Client: The target is the flagellar assembly factor FliW from Chloroflexota: MERTAAATAPLNGAGADYEITVHFAGGLVGCADWEHFDIVTDAELSPLYLINCQDDPSIGFIGADPTVFKPDFCLQLSPEDEEQLGYPEFSDLLVLAIITPASSLGSAAEPTTSATINLLGPLVINLKRGIGRQVIQSEYTAHHSVGG

The starting minibinder is: RESVREFLRRRARSPVQRRYLEVFERIEDRRGGGSAASFSDIALAFLLAFLLFPDEKIEAMIRFFQRRYR

Modelled complex:
Amino acid sequence: MERTAAATAPLNGAGADYEITVHFAGGLVGCADWEHFDIVTDAELSPLYLINCQDDPSIGFIGADPTVFKPDFCLQLSPEDEEQLGYPEFSDLLVLAIITPASSLGSAAEPTTSATINLLGPLVINLKRGIGRQVIQSEYTAHHSVGG
Amino acid sequence: RESVREFLRRRARSPVQRRYLEVFERIEDRRGGGSAASFSDIALAFLLAFLLFPDEKIEAMIRFFQRRYR
């Protein structure tokens, strides 16, 4: 079954700070020990989200709605993804792709790309249930350029 | 290899960018004193602001970081 998620739905309408705890059963790909995350957003930080690991406070990520950097991004959920996310409605979903600094930071040459966004493995969060899953989007790259 | 602090010092050109760097440096200096936030996510947010956002947005981000990481 194929589903298209809309851009991030706001958890509140006033642009106030909020923080939600999300459980990723089985952790992130390659990092099964990291299951409990706080997702922080704020109008002043928009379009960026802080993604802080409760299991290891030294671990954190910056994420954004993939459509900020790839406007035609279309999320597809497998039947297993839907089950693991608690059979969400599209309006329940928050989709965040992790942003990573380009390896060329500190290069003597003029870099053409300063950061990438992982469109291959976005985090999909059912806001109603407080659960999340890293969902593989095989049509996309893990290293989409965001600064070049 | 250049650190994020060195990168930001070299690239800060506007008064807003210099003030943002001062905020980053204060947060970085206090991190060893008990900051709860991951340094990598804070450093990345500051780097992204210099790379992607206009001064008006950077001013907003200054307010967010000063409020959250006093």
């Amino acid at each position: 079954m194929e589903r298209t998620a809309a851009a991030t739905a706001p958890l509140n309408g006033a642009g106030a700070d909020y923080e939600i705890t999300v459980h990723f059963a089985g952790g992130l790909v390659g990092c099964a020990d990291w299951e409990h995350f706080d997702i922080v957003t704020d109008a002043e930080l928009s379009p960026l989200y802080l993604i802080n690991c409760q299991d290891d406070p030294s671990i954190g990520f910056i994420g954004a709605d993939p459509t900020v950097f790839k406007p035609d991004f279309c999320l597809q959920l497998s039947p297993e993804d839907e089950e693991q996310l608690g059979y969400p409605e599209f309006s329940d979903l928050l989709v965040l792709a992790i942003i990573t600094p380009a390896s060329s930071l500190g290069s003597a040459a003029e870099p053409t790309t300063s950061a990438t966004i992982n469109l291959l493995g976005p985090l999909v969060i059912n806001l109603k249930r407080g659960i999340g899953r890293q969902v593989i989007q095989s049509e996309y790259t893990a290293h989409h350029s965001v600064g070049g | 290899r250049e650190s994020v602090r060195e990168f930001l010092r070299r690239r800060a050109r506007s008064p807003v960018q210099r003030r943002y760097l001062e905020v980053f440096e204060r947060i970085e200096d206090r991190r060893g004193g008990g900051s709860a936030a991951s340094f990598s996510d804070i450093a990345l947010a500051f780097l992204l602001a210099f790379l992607l956002f206009p001064d008006e947005k950077i001013e907003a981000m200054i307010r967010f970081f000063q409020r959250r990481y006093r």

Consultant: Every structure here is computed, and every verdict on binding is a prediction from the modelled interface rather than a measurement.

Client: What happens with Leu44Ile, Leu48Ile and Leu52Met, all in the binder's third helix?

Consultant: Predicted binding is far weaker, so the starting design stays. Its Leu44 rests against target Ile62 and Pro101, its Leu48 against target Leu48 and Ile99, and its Leu52 against target Phe69. The mutant has no reliable docked position. All three replacements are hydrophobic, which suggests that shape matters too, but none can be singled out.

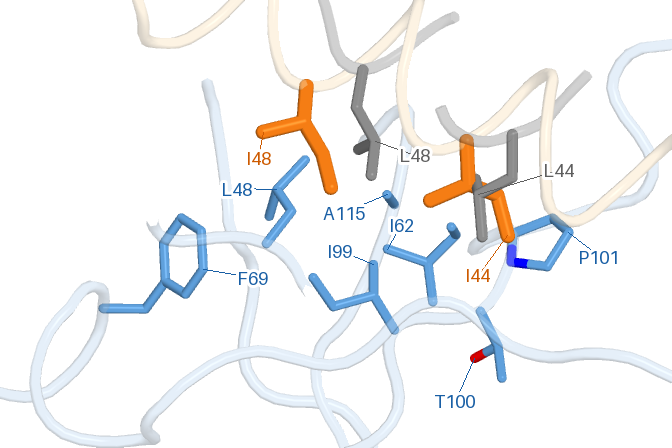
Binder Leu48Ile and Leu44Ile beside target Leu48, Ile62, Ile99 and Pro101, with old side chains gray, new ones orange and target residues blue. These views use one predicted model apiece and draw its polar contacts as dashes; some don't hold up in repeat predictions, and the text doesn't count them.

Client: And Asp41Ser, in the same helix?

Consultant: It is predicted to improve binding and becomes the incumbent. The aspartate lies against target Gly60, Phe61 and Ile62, with no positive partner. Serine keeps the Gly60 contact and hydrogen-bonds to target Asn52. Binder Ser40 now bonds to the backbone of target Ser58, while binder Ala45 and Leu47 reach target Ile62 and Pro101. Some contacts go, including binder Leu52 with target Phe69, but a small, uncharged side chain probably lets the helix settle better.

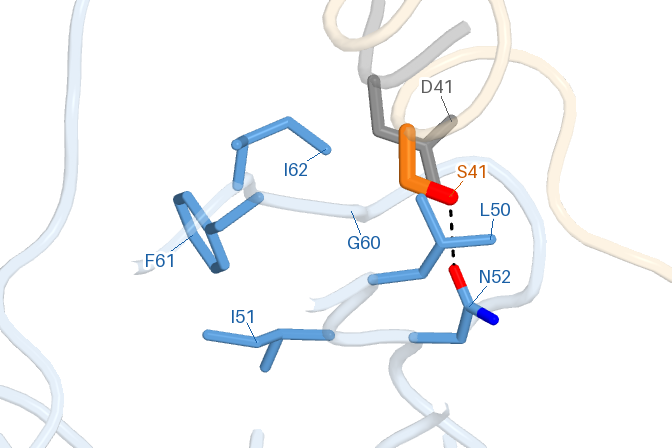
Binder Asp41Ser with target Asn52, Gly60, Phe61 and Ile62.

Client: What about Leu51Ser in the third helix with Ala60Tyr in the fourth?

Consultant: That mutant underperforms badly in silico. Leu51 grazes target Ser114, whereas serine makes no lasting contact. Tyr60 lies against target Glu44, as alanine does, so its bulk finds no new partner. Binder Phe65 gains contact with target Leu45, but binder Ala45 loses target Ile62. Either substitution could be responsible.

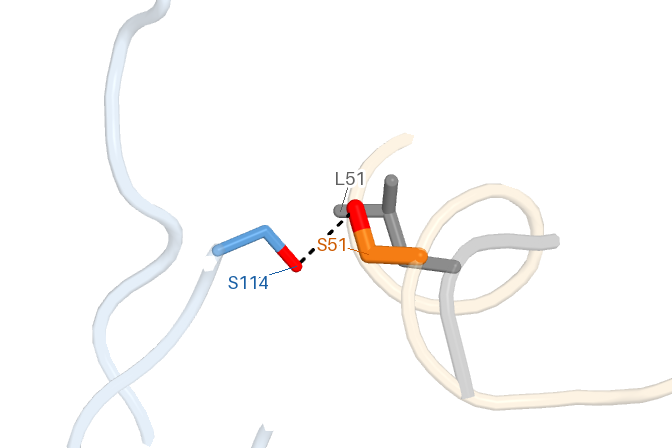
Binder Leu51Ser near target Ser114.

Client: How do Glu2Ser, Lys57His and Phe65Ile fare?

Consultant: They are predicted to be very harmful, leaving no dependable binding arrangement. In the incumbent, Glu2 has no steady target contact and Phe65 only brushes target Leu45. Lys57, in the fourth helix, hydrogen-bonds to the backbone of target Glu44 and Ser46. A shorter histidine may not reach that far, though its effect isn't isolated.

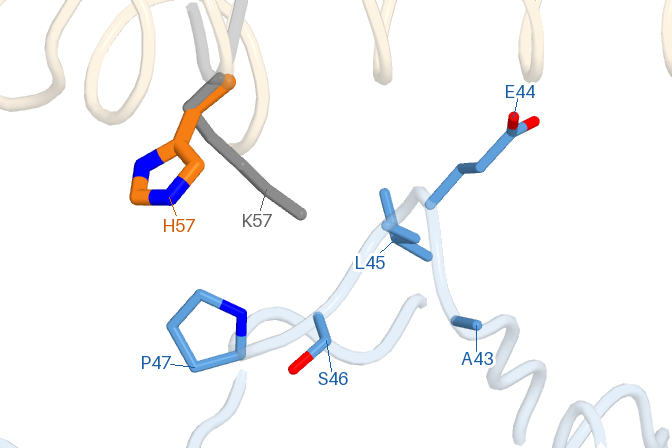
Binder Lys57His, laid onto the earlier design's pose, with target Glu44, Leu45 and Ser46.

Client: And Phe65Val with Tyr69Ile, near the binder's C-terminus?

Consultant: Predicted binding falls sharply, and no convincing complex emerges. In the incumbent, Phe65 lightly touches target Leu45 and Tyr69 leans on target Leu50. Smaller, branched side chains may fail to cover these leucines, or to support the binder's own fold.

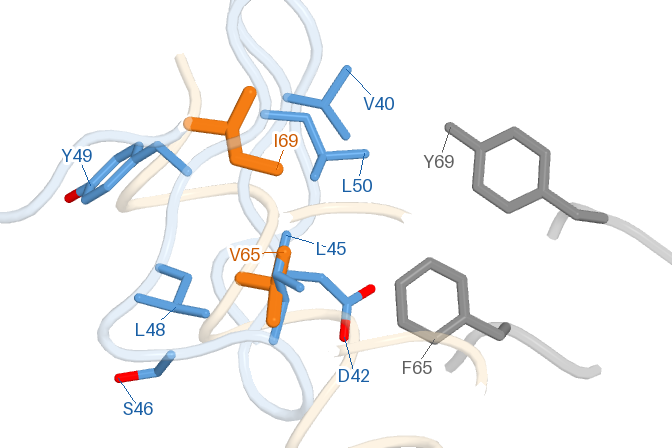
Binder Tyr69Ile and Phe65Val, laid onto the earlier design's pose, with target Leu45, Leu48 and Leu50.

Client: What does Ser38Val do in the third helix?

Consultant: It is predicted to impair binding. Serine skims target Asn52, Pro57 and Ser58. Valine sits against Ser58, and binder Ser40 loses its hydrogen bond to that residue's backbone. The branched side chain may crowd this target loop.

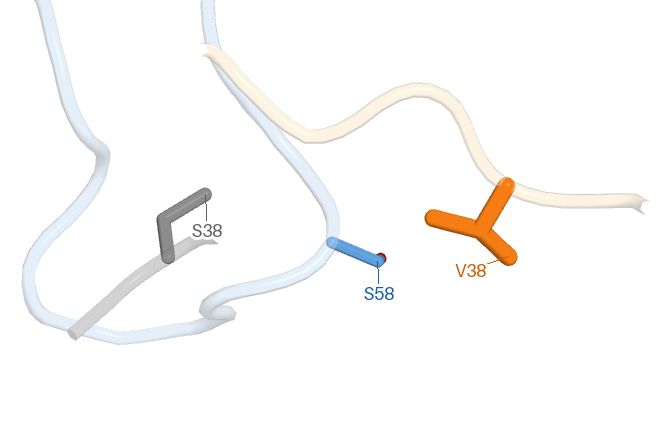
Binder Ser38Val beside target Ser58, with the old binder laid onto the new pose.

Client: And Leu48Pro?

Consultant: Predicted binding is much weaker. Binder Leu48 nestles against target Ile62, Ile99 and Pro101, while the proline mutant cannot be placed with confidence. Proline lacks the backbone NH that a helix needs, so it probably distorts the third helix as well as leaving this hydrophobic patch unfilled.

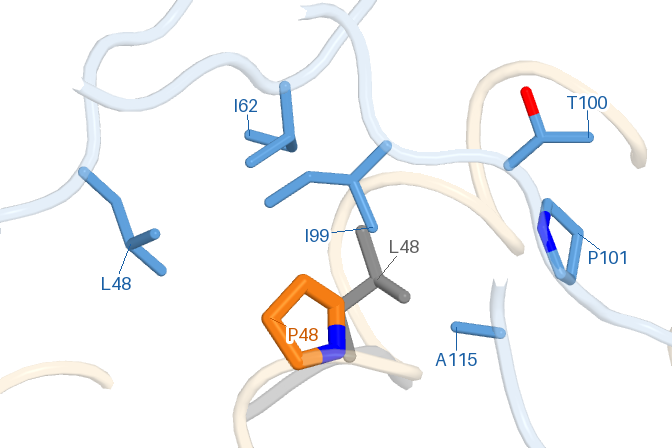
Binder Leu48Pro with target Ile62, Ile99 and Pro101.

Client: What about Arg10Phe, in the first helix?

Consultant: It underperforms by a wide margin in silico. Arginine has no stable target partner, while phenylalanine reaches target Ala108. Binder Phe65 gains target Leu45, and binder Ala45 loses target Ile62. These contacts don't explain so large a drop.

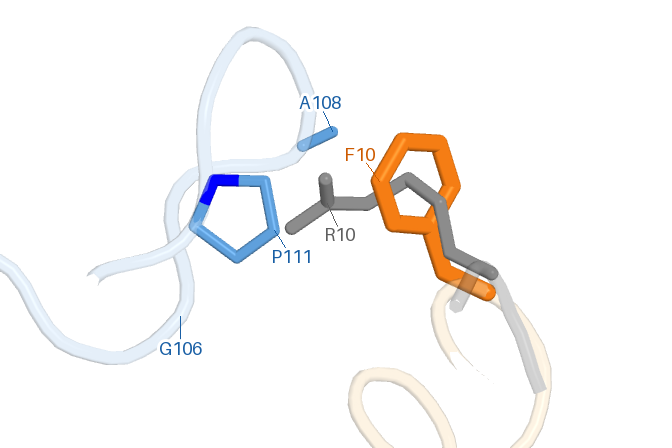
Binder Arg10Phe near target Gly106, Ala108 and Pro111.

Client: And Phe53Trp, in the loop after the third helix?

Consultant: The substitution is predicted to impair binding severely. Both rings lie against target Pro47 and Leu48, but with tryptophan, binder Ser40 loses its bond to target Ser58 and binder Ala45 leaves target Ile62. The larger ring may nudge the whole helix out of place.

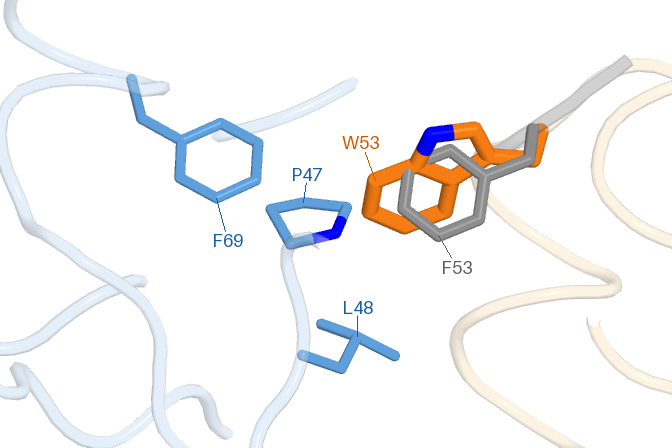
Binder Phe53Trp with target Pro47, Leu48 and Phe69.

Client: How about Ser41Asn, Leu52Ser and Arg63His together?

Consultant: The combination is predicted to be very harmful. Asn41 keeps the bond to target Asn52 and adds contacts with target Phe61 and Ile62. However, Ser52 only grazes target Val146, which leucine covers, and His63 forms a hydrogen bond to target Glu44 in place of arginine's salt bridge. Binder Ser40, Ala45 and Leu47 also lose contacts. Reduced hydrophobic cover and lost charge pairing are both plausible causes, as is crowding at position 41.

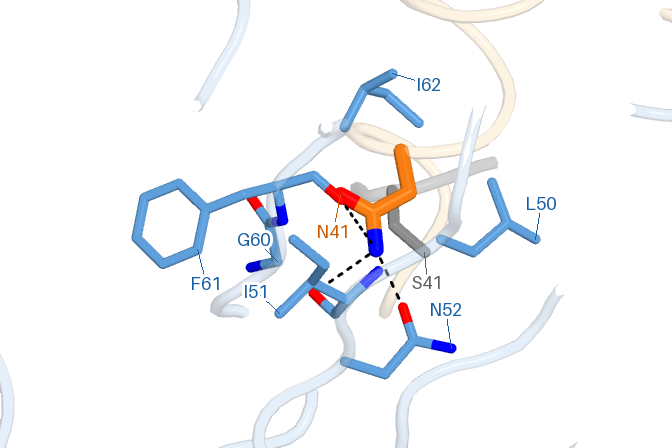
Binder Ser41Asn with target Asn52, Gly60, Phe61 and Ile62.

Client: And Phe7Met, in the first helix, with Phe53Tyr?

Consultant: Predicted binding is far weaker. Met7 brushes target Leu105, where phenylalanine has no steady contact. Tyr53 stays against target Pro47 and Leu48 and adds a hydrogen bond to the backbone of target Ser46, but binder Ser40 loses its bond to target Ser58. The echo of the tryptophan mutant suggests little room for a bigger side chain at 53, although Met7 may contribute.

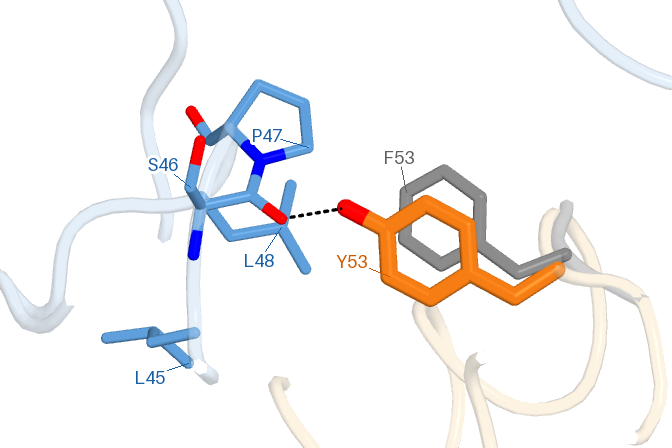
Binder Phe53Tyr with target Ser46, Pro47 and Leu48.

Client: What comes of Leu47Glu with Leu48Ile?

Consultant: The pair outperforms the incumbent in silico and replaces it. Glu47 preserves the contact with target Pro101 and adds a hydrogen bond to target Ser103. Binder Ile48 retains target Ile62, Ile99 and Pro101 and also reaches target Leu48, while binder Leu52 regains target Phe69. A polar tip at the patch's edge and fuller packing within it could each help. Leu48Ile also appears in the first mutant, so its effect evidently has to be judged with its neighbours.

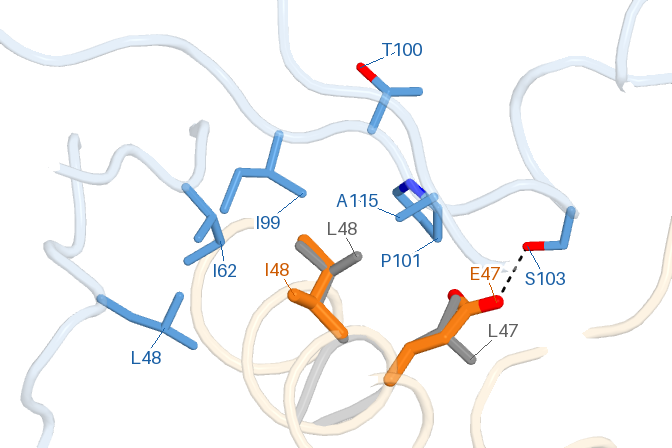
Binder Leu48Ile and Leu47Glu with target Leu48, Ile62, Ile99, Pro101 and Ser103.

Client: And Pro15Arg in the second helix, with Ala37Arg and Ser38Ala in the third?

Consultant: These are predicted to be helpful, and all three join the incumbent. Position 15 makes no lasting target contact either way, Arg37 skims target Pro57 just as alanine does, and Ala38 touches target Asn52 more lightly than serine. The contacts don't account for the gain. Steadier helices or added positive charge near an acidic target are possibilities.

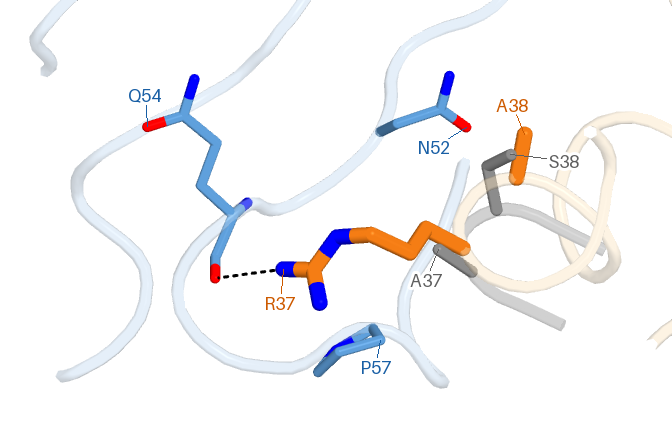
Binder Ala37Arg and Ser38Ala near target Asn52, Gln54 and Pro57.

Client: What about Ala49Tyr, in the third helix?

Consultant: It is predicted to impair binding greatly. Alanine just reaches target Leu48. Tyrosine presses against target Leu45 and Leu48 and hydrogen-bonds to the Leu45 backbone, but binder Phe64 loses target Glu44 and binder Phe65 loses target Leu45. The ring seems to make its contacts at the fourth helix's expense.

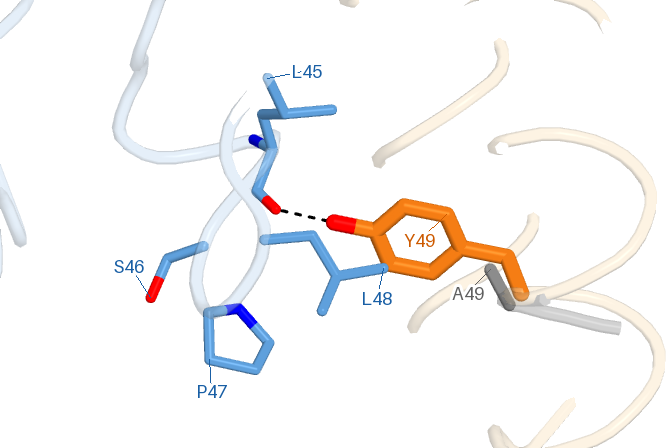
Binder Ala49Tyr with target Leu45, Ser46, Pro47 and Leu48.

Client: And Ser40Pro?

Consultant: It is predicted to be harmless but no improvement, so the incumbent keeps serine. Proline trades the hydrogen bond to target Ser58's backbone for a packing contact with that residue. That bond therefore looks replaceable, and its loss in earlier mutants may be a symptom of a shifted helix.

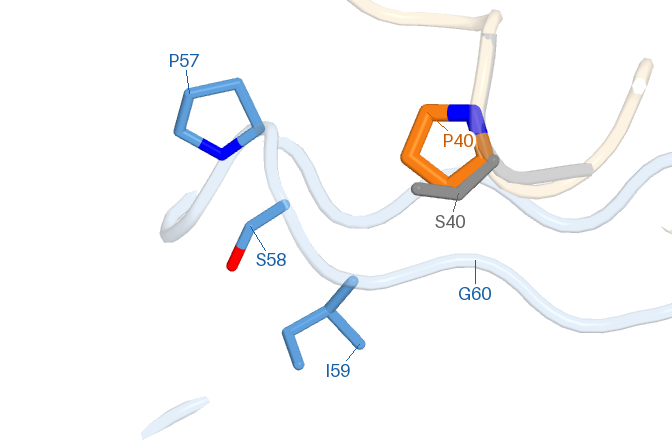
Binder Ser40Pro with target Pro57, Ser58, Ile59 and Gly60.

Client: What if Ser40Pro comes with Phe24Trp, in the second helix?

Consultant: Predicted binding is weaker. Neither ring at 24 holds a target contact. Pro40 again gives up serine's hydrogen bond, now lying against target Ser58, Ile59 and Gly60, and binder Arg68 loses its salt bridge to target Asp17. Since proline alone is neutral, tryptophan or the pairing is the likely cause, perhaps through the binder's internal packing.

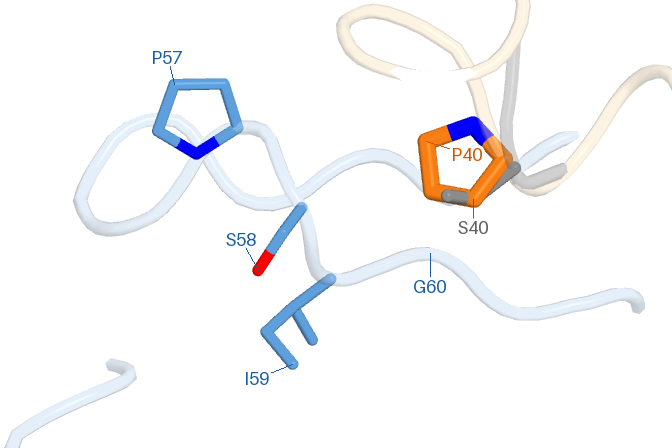
Binder Ser40Pro beside target Ser58, Ile59 and Gly60.

Client: Which design comes out best overall?

Consultant: The one carrying Pro15Arg, Ala37Arg, Ser38Ala, Asp41Ser, Leu47Glu and Leu48Ile. Its predicted binding is far stronger than the starting design's, with a confidently modelled interface.

Its sequence is: RESVREFLRRRARSRVQRRYLEVFERIEDRRGGGSARAFSSIALAFEIAFLLFPDEKIEAMIRFFQRRYR

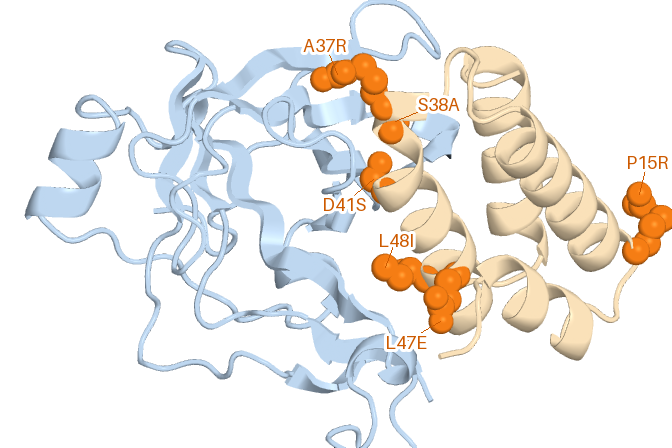
The whole final complex, with the target pale blue, the binder pale orange and the side chains that differ from the start as orange spheres.

Client: So what does this target want from a binder?

Consultant: The predictions favor a closely fitted hydrophobic face on the third helix. Binder Leu44, Ala45 and Ile48 cover the patch around target Ile62, Ile99 and Pro101, binder Leu52 meets target Phe69 and Val146, and binder Phe53 rests on target Pro47 and Leu48. At the edges, they favor a small, neutral Ser41 bonding to target Asn52 and, alongside Ile48, a Glu47 reaching target Ser103.

The fourth helix supplies long, positive side chains. Binder Lys57 bonds to the backbone of target Glu44 and Ser46, while binder Arg63, Arg67 and Arg68 pair with the acidic cluster of target Asp17, Glu19, Asp42 and Glu44. Binder Phe64 and Phe65 cover target Leu45, and binder Tyr69 covers target Leu50. These roles rest on modelled contacts and combined substitutions, so their individual weights are uncertain.

The predictions disfavor proline at binder position 48, aspartate at 41, valine at 38, phenylalanine at 10 and extra bulk at 49 or 53. A new contact often appears to cost existing ones, so they favor side chains that leave both helices seated.